Substitutions in a minibinder against a heavy-metal-associated domain

A tyrosine stood out from a β-strand of the target, a heavy-metal-associated domain-containing protein from Verrucomicrobiota, offering a broad aromatic ring to an approaching binder. The site also held leucine and valine side chains, adjacent histidines in a loop, and several charged groups. The structures and binding effects described here were computed, and should be read as plausible estimates rather than measurements.

The target sequence was: MMIEIEVYAPGLRAESRLLELRGQMDLIPQVRYKVDTHHELVYFELDEPTEVSMKDVMEVFTNIGLQPRLVGQVPEELV

The starting minibinder, of 89 residues, was: SRGRESFEIDGRTFYADYTATELDDGTIIYNVTVTDENSPDTVVATVSVKFVNGILQSMRMPPSSDDEDGVYDYEEIRRYLIPIFDRLQ

The binder initially met the target with its helix and its fifth strand. On the helix, I82 lay against target Y8, L41 and V71, while E76, R79 and Y80 gathered around target H39. Binder R78 and D86 formed salt bridges with target E6 and R69, respectively. On the strand, L56 rested on target R69 and V71, M59 made a backbone hydrogen bond with target V71, and R60 leaned on target Q73. Each candidate was made from the running best and compared with it.

Put simply, I82D made the binder stick to the target far less tightly in the prediction. The isoleucine had occupied the hydrophobic patch of target Y8, L41 and V71, and with aspartate no reliable arrangement of the complex emerged. Burying a carboxylate there would probably strip it of water without supplying a partner.

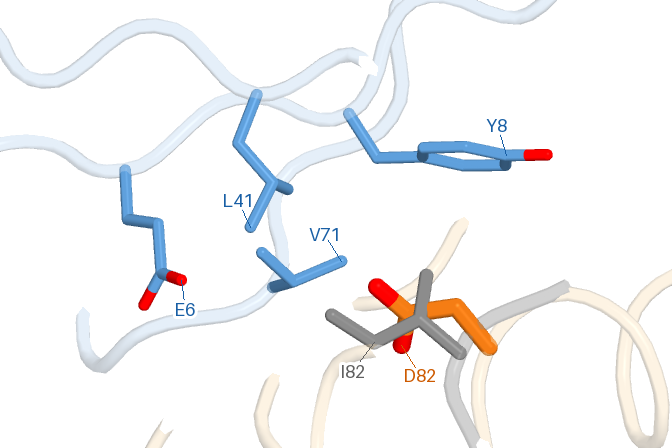
I82D is laid onto the earlier pose, with the old side chain gray, the new one orange, and target E6, Y8, L41 and V71 blue. Throughout, dashed lines are the polar contacts of just the one model drawn; the description keeps to bonds found in a majority of the models.

The variant with R60M and E68D probably bound far less strongly, according to the model. Binder R60 had touched target Q73, whereas E68, in a loop, had no lasting contact. The variant could not be placed with confidence, and neither substitution could be blamed individually.

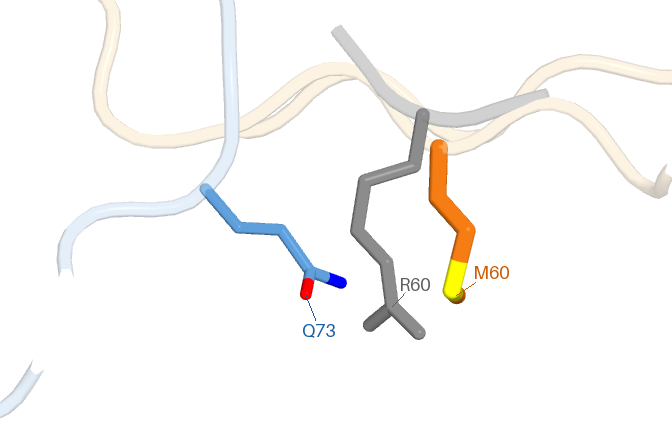
R60M is laid onto the earlier pose beside target Q73.

The variant with R60I and D86F was predicted to gain affinity, and became the running best. Binder I60 let go of target Q73, and F86 gave up the salt bridge while still lying against target Y8 and R69. A phenyl ring plausibly suited both the tyrosine and the arginine's long flank, although the substitutions were not separated. Elsewhere, binder Q57 gained a hydrogen bond to target Q73, and binder Y80 and P83 settled against target H38 and Y8, respectively. The hydrogen bonds from binder M59 and E76 disappeared, as did the contact of L56 with target R69.

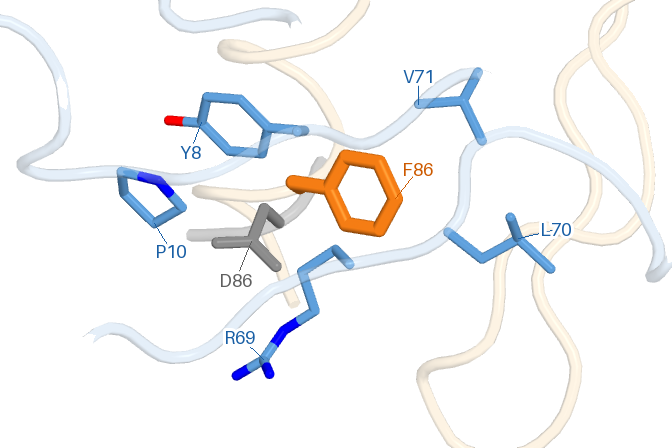
D86F is shown with target Y8, P10, R69, L70 and V71.

When binding was examined for P83I, the computed result was a large loss relative to the running best. The proline had sat in the helix against target Y8, and its replacement left no dependable model of the complex. The tyrosine may have allowed too little room for a bulky, branched neighbour.

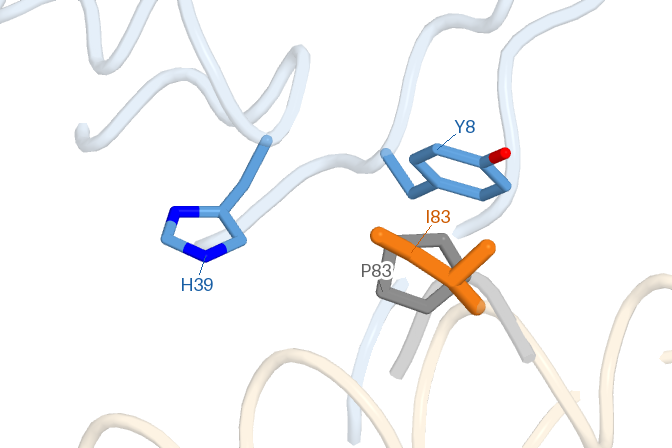
P83I is shown with target Y8 and H39.

There was reason to expect that E76Q with I82V made binding much weaker. Binder position 76 lost its faint contact with target H39, and V82 only grazed target Y8, L41 and V71. Binder L56 left target V71, and Y80 lost its hydrogen bond to target H38. New contacts from binder G54 to target R69 and from Q57 to target Q73 did not compensate. Valine, a carbon shorter, probably underfilled the patch, though E76Q may have contributed.

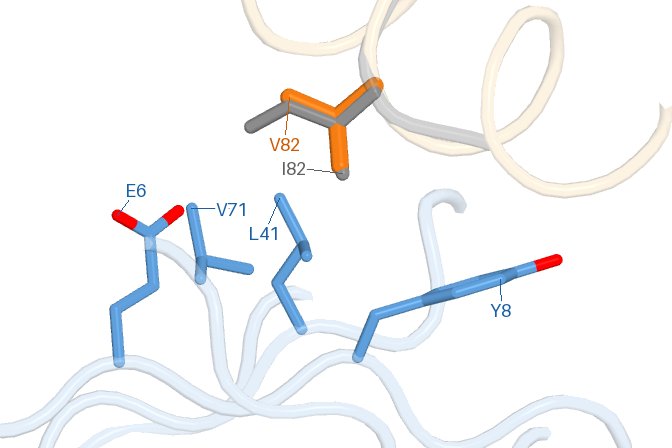
I82V is shown with target E6, Y8, L41 and V71.

In short, R78K was predicted to make the binder hold on far less tightly. The arginine had paired with target E6, and the lysine variant found no convincing position. Since the positive charge was retained, the salt bridge seemed to depend on arginine's reach or its flat, hydrogen-bonding guanidinium group.

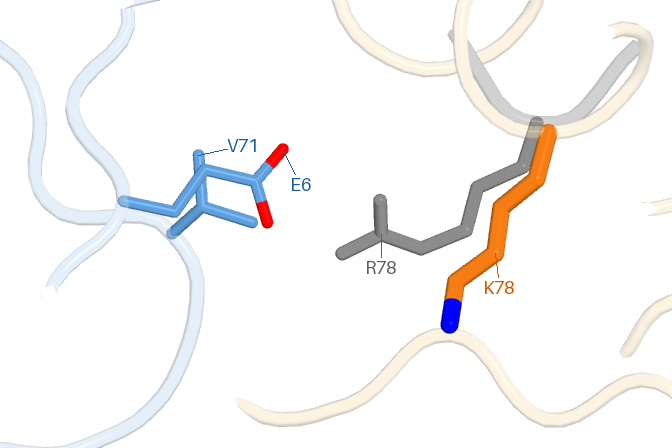
R78K is shown with target E6 and V71.

The candidate combining E76Q, Y80F and F86W probably bound much less strongly, as modelled. Its placement was uncertain, so new contacts could not be read. Y80F removed the hydroxyl that presumably bonded to target H38, F86W enlarged the ring facing target Y8 and R69, and E76Q removed a charge near target H39. Any of these could have mattered.

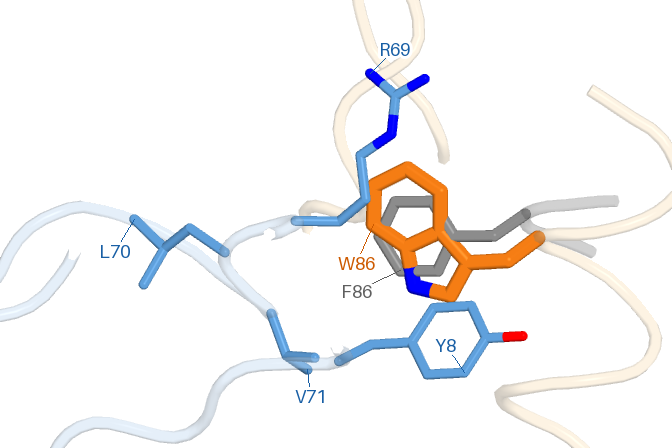
F86W is shown with target Y8, R69, L70 and V71.

The variant carrying A45M, Y80S and F86N was expected to lose a great deal of affinity. Binder A45, on the fourth strand, had made no stable contact, but Y80 had covered target H38 and H39, and F86 had covered target Y8 and R69. No trustworthy complex resulted, perhaps because small polar side chains could not replace those aromatic surfaces.

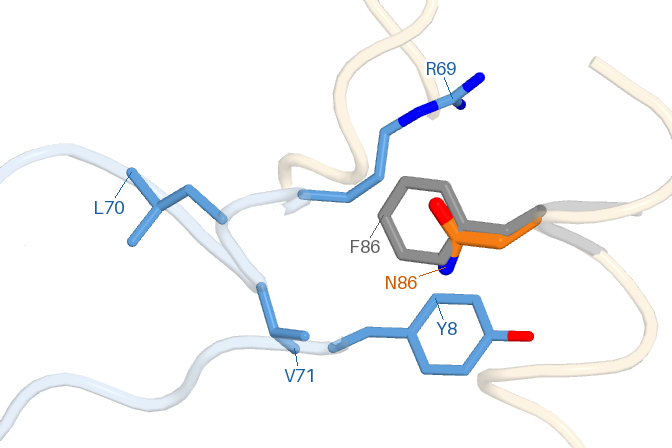
F86N is shown with target Y8, R69, L70 and V71.

For the binder substitutions V71S, P83A and R87K together, predicted binding showed a gain over the running best, and all were carried forward. Binder position 71, in a loop, remained out of contact. A83 lay against target Y8 as the proline had, and K87 newly brushed the same ring. Binder E76 regained its hydrogen bond and close contact with target H39, while Y80 stopped resting on target H38 but kept its hydrogen bond. Alanine may have made the helix more regular while staying small, but its share of the gain was not isolated.

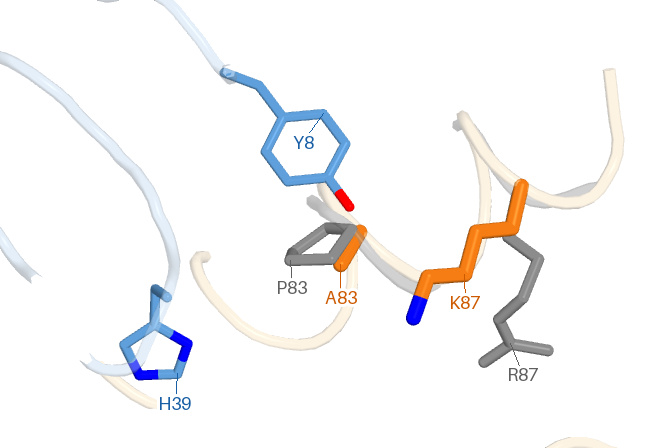
P83A and R87K are shown with target Y8 and H39.

There were grounds to expect that S48E, P63V and Y80N together made binding weaker. Binder positions 48 and 63 had no persistent contact before or after. N80 formed a hydrogen bond to target H39, where tyrosine had bonded to target H38 and lain against H39, and binder E76 also fitted less closely against H39. A short amide seemed an incomplete replacement for the ring, although the other substitutions could have affected the fold.

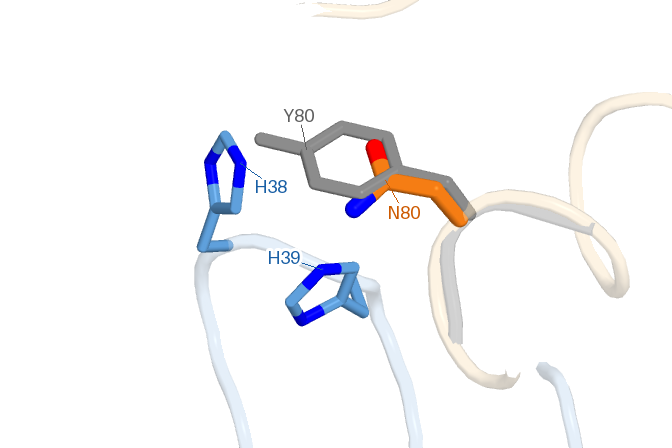
Y80N is shown with target H38 and H39.

Put plainly, A83G, F86L and K87A made the modelled binder stick far less tightly. Each replaced residue had touched target Y8, with F86 also meeting target R69, and the variant had no well-defined placement. Together the substitutions probably thinned the cover over the tyrosine, and glycine may also have loosened the helix.

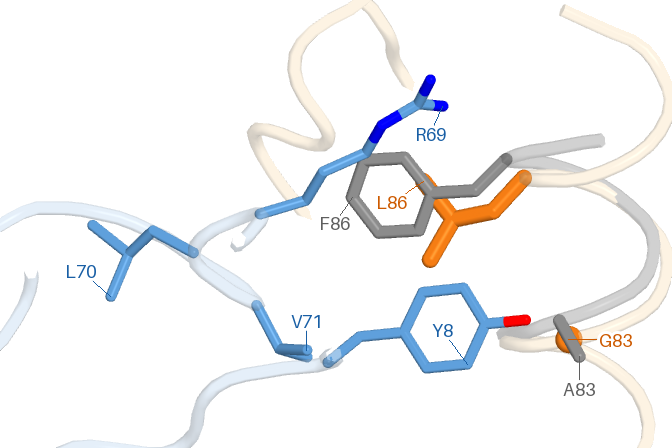
F86L and A83G are shown with target Y8, R69, L70 and V71.

The candidate with R79T, A83V and F86Y was predicted to bind far less strongly. Binder T79 still touched target H39 and L41, but lacked the salt bridge to target D36 and the hydrogen bond to target Y43 that arginine had made. V83 reached target H39 as well as Y8, and Y86 kept the phenylalanine's contacts while adding a hydrogen bond to the backbone of target L70. Binder L56 gained a backbone bond with target G72, but I82 came away from target Y8 and L41, and E76 eased off target H39. The added hydrogen bonds apparently did not repay these losses.

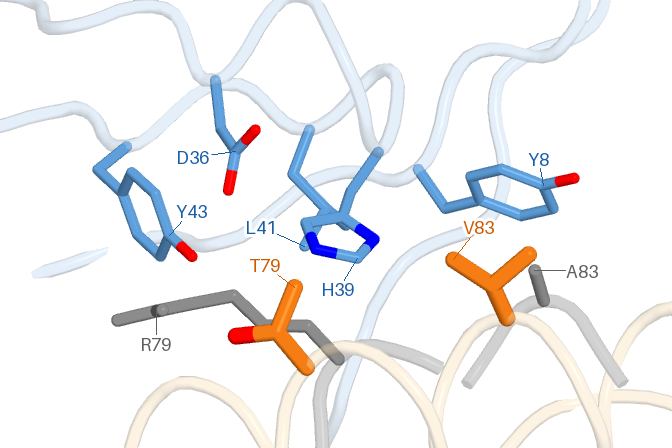
R79T and A83V are shown with target Y8, D36, H39, L41 and Y43.

The I82K variant was expected to lose much of its affinity. The isoleucine's fit against target Y8, L41 and V71 gave way to an unresolved complex. Both a negative and a positive residue had now fared badly here, which suggested that the patch required a nonpolar partner.

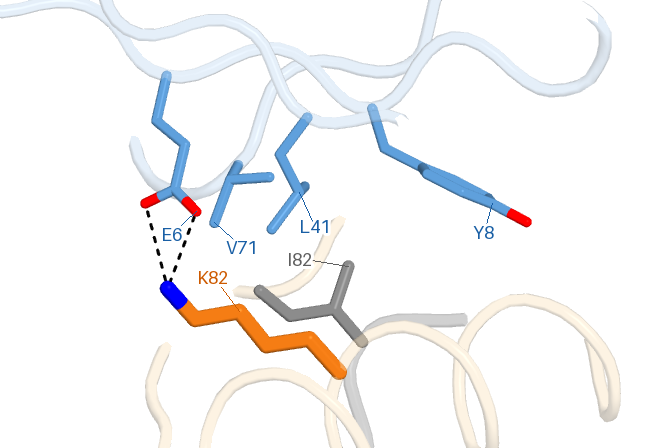
I82K is shown with target E6, Y8, L41 and V71.

Binding was next computed for R79M, and the result was a large loss relative to the running best. Arginine had lain along target H39 and L41 while its tip engaged target D36 and Y43. Methionine could mimic the nonpolar stem but not the charged tip, which may explain why no credible bound arrangement appeared.

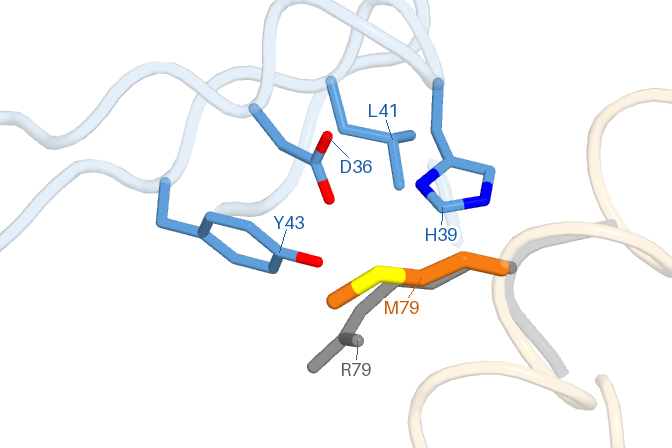
R79M is shown with target D36, H39, L41 and Y43.

There was reason to expect that S58M made binding stronger, and this candidate became the running best. Neither serine nor methionine held a steady contact with the target, but their neighbours on the fifth strand changed partners. Binder I55 came to rest on target L70, and L56 exchanged its contact with target V71 for backbone hydrogen bonds with target L70 and G72. Methionine probably acted indirectly, settling the strand where its backbone could pair with the target's.

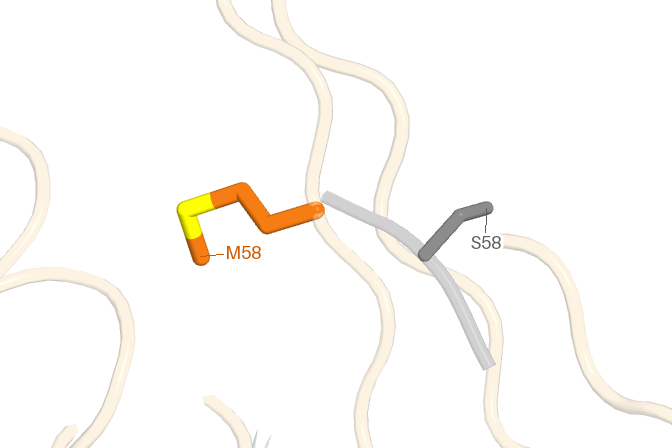
S58M is shown with the old binder laid onto the new pose.

Simply stated, R79H with F86H made the binder's predicted hold far looser. Binder R79 had paired with target D36 and touched H39 and L41, while F86 by now lay against target Y8, R69 and V71. The variant's position could not be established. Histidine, shorter than arginine, mostly uncharged and more polar than phenylalanine, could have been a poor match at either place.

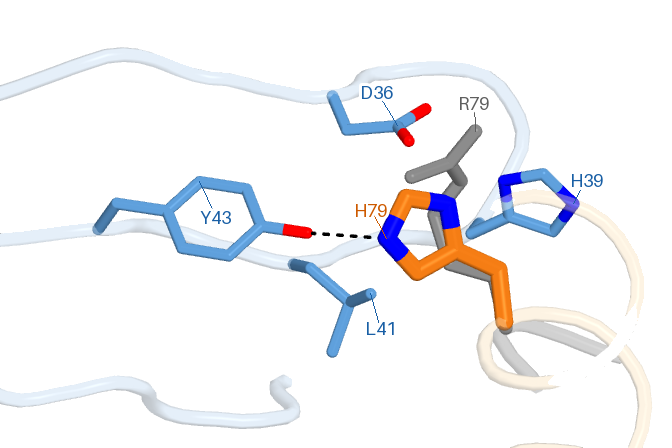
R79H is shown with target D36, H39, L41 and Y43.

The variant with T46I and V47I probably bound about as strongly as the running best, by the model's estimate, and was not adopted. Both positions lay on the binder's fourth strand and had no regular contact with the target before or after, consistent with the lack of effect.

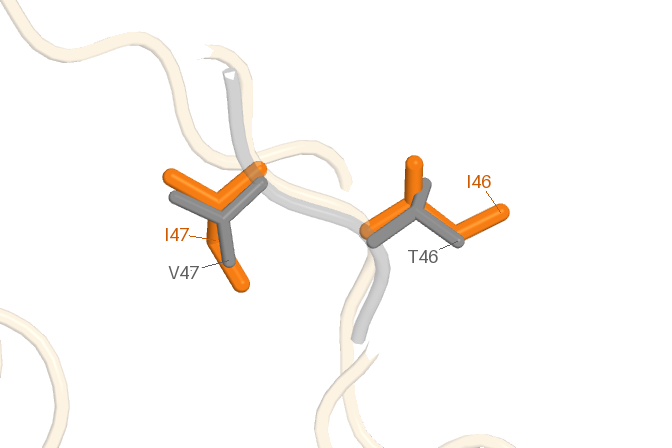
T46I and V47I are shown on the binder.

The Q57S variant was predicted to keep roughly the affinity of the running best, which stayed in place. Binder Q57 had formed a hydrogen bond to the backbone of target G72, whereas serine only skimmed that residue. That bond apparently added little, perhaps because water could satisfy the same groups.

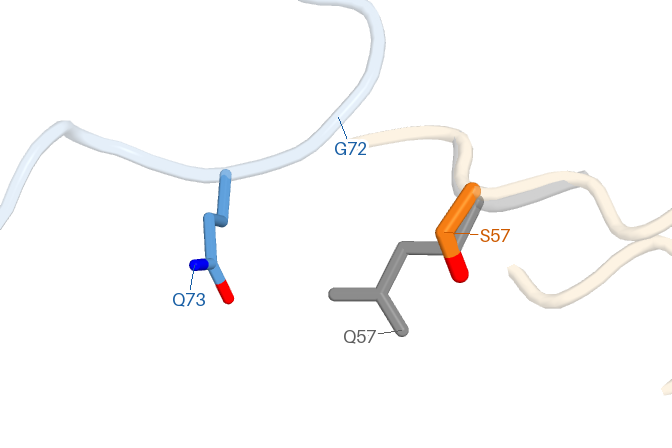
Q57S is shown with target G72 and Q73.

The best design overall was the S58M candidate, which also carried R60I, V71S, P83A, D86F and R87K. It was predicted to bind far better than the starting design, with a confidently modelled interface.

Its sequence was: SRGRESFEIDGRTFYADYTATELDDGTIIYNVTVTDENSPDTVVATVSVKFVNGILQMMIMPPSSDDEDGSYDYEEIRRYLIAIFFKLQ

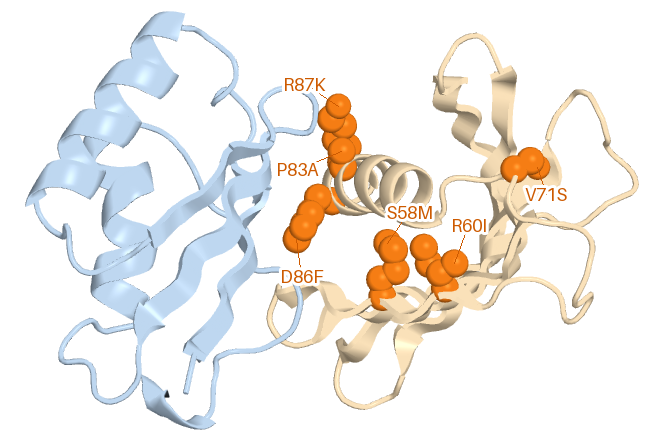
The whole final complex is shown with the target pale blue, the binder pale orange, and side chains that differ from the start as orange spheres.

The predictions favored a helix that covered the hydrophobic patch around target Y8. Binder position 82 was best served by isoleucine, lying against target Y8, L41 and V71. Either charge was strongly disfavored there, and valine appeared too short. Position 83 suited a small residue such as alanine, and did not tolerate isoleucine. Phenylalanine was preferred at 86, against target Y8, R69 and V71, although it and all its replacements were introduced alongside other substitutions.

Around that patch, the predictions favored arginines at binder positions 78 and 79, paired with target E6 and D36, and even lysine at 78 or methionine at 79 was costly. On less direct evidence, they favored keeping binder E76 and Y80 against the target's histidine loop. They also favored a fifth strand whose L56 backbone paired with target L70 and G72, apparently supported by methionine at 58. Binder positions 46, 47 and 57 tolerated the changes tried. The changes to avoid were burying charge in the patch, replacing those arginines, crowding target Y8, and trading aromatic contacts for small polar side chains.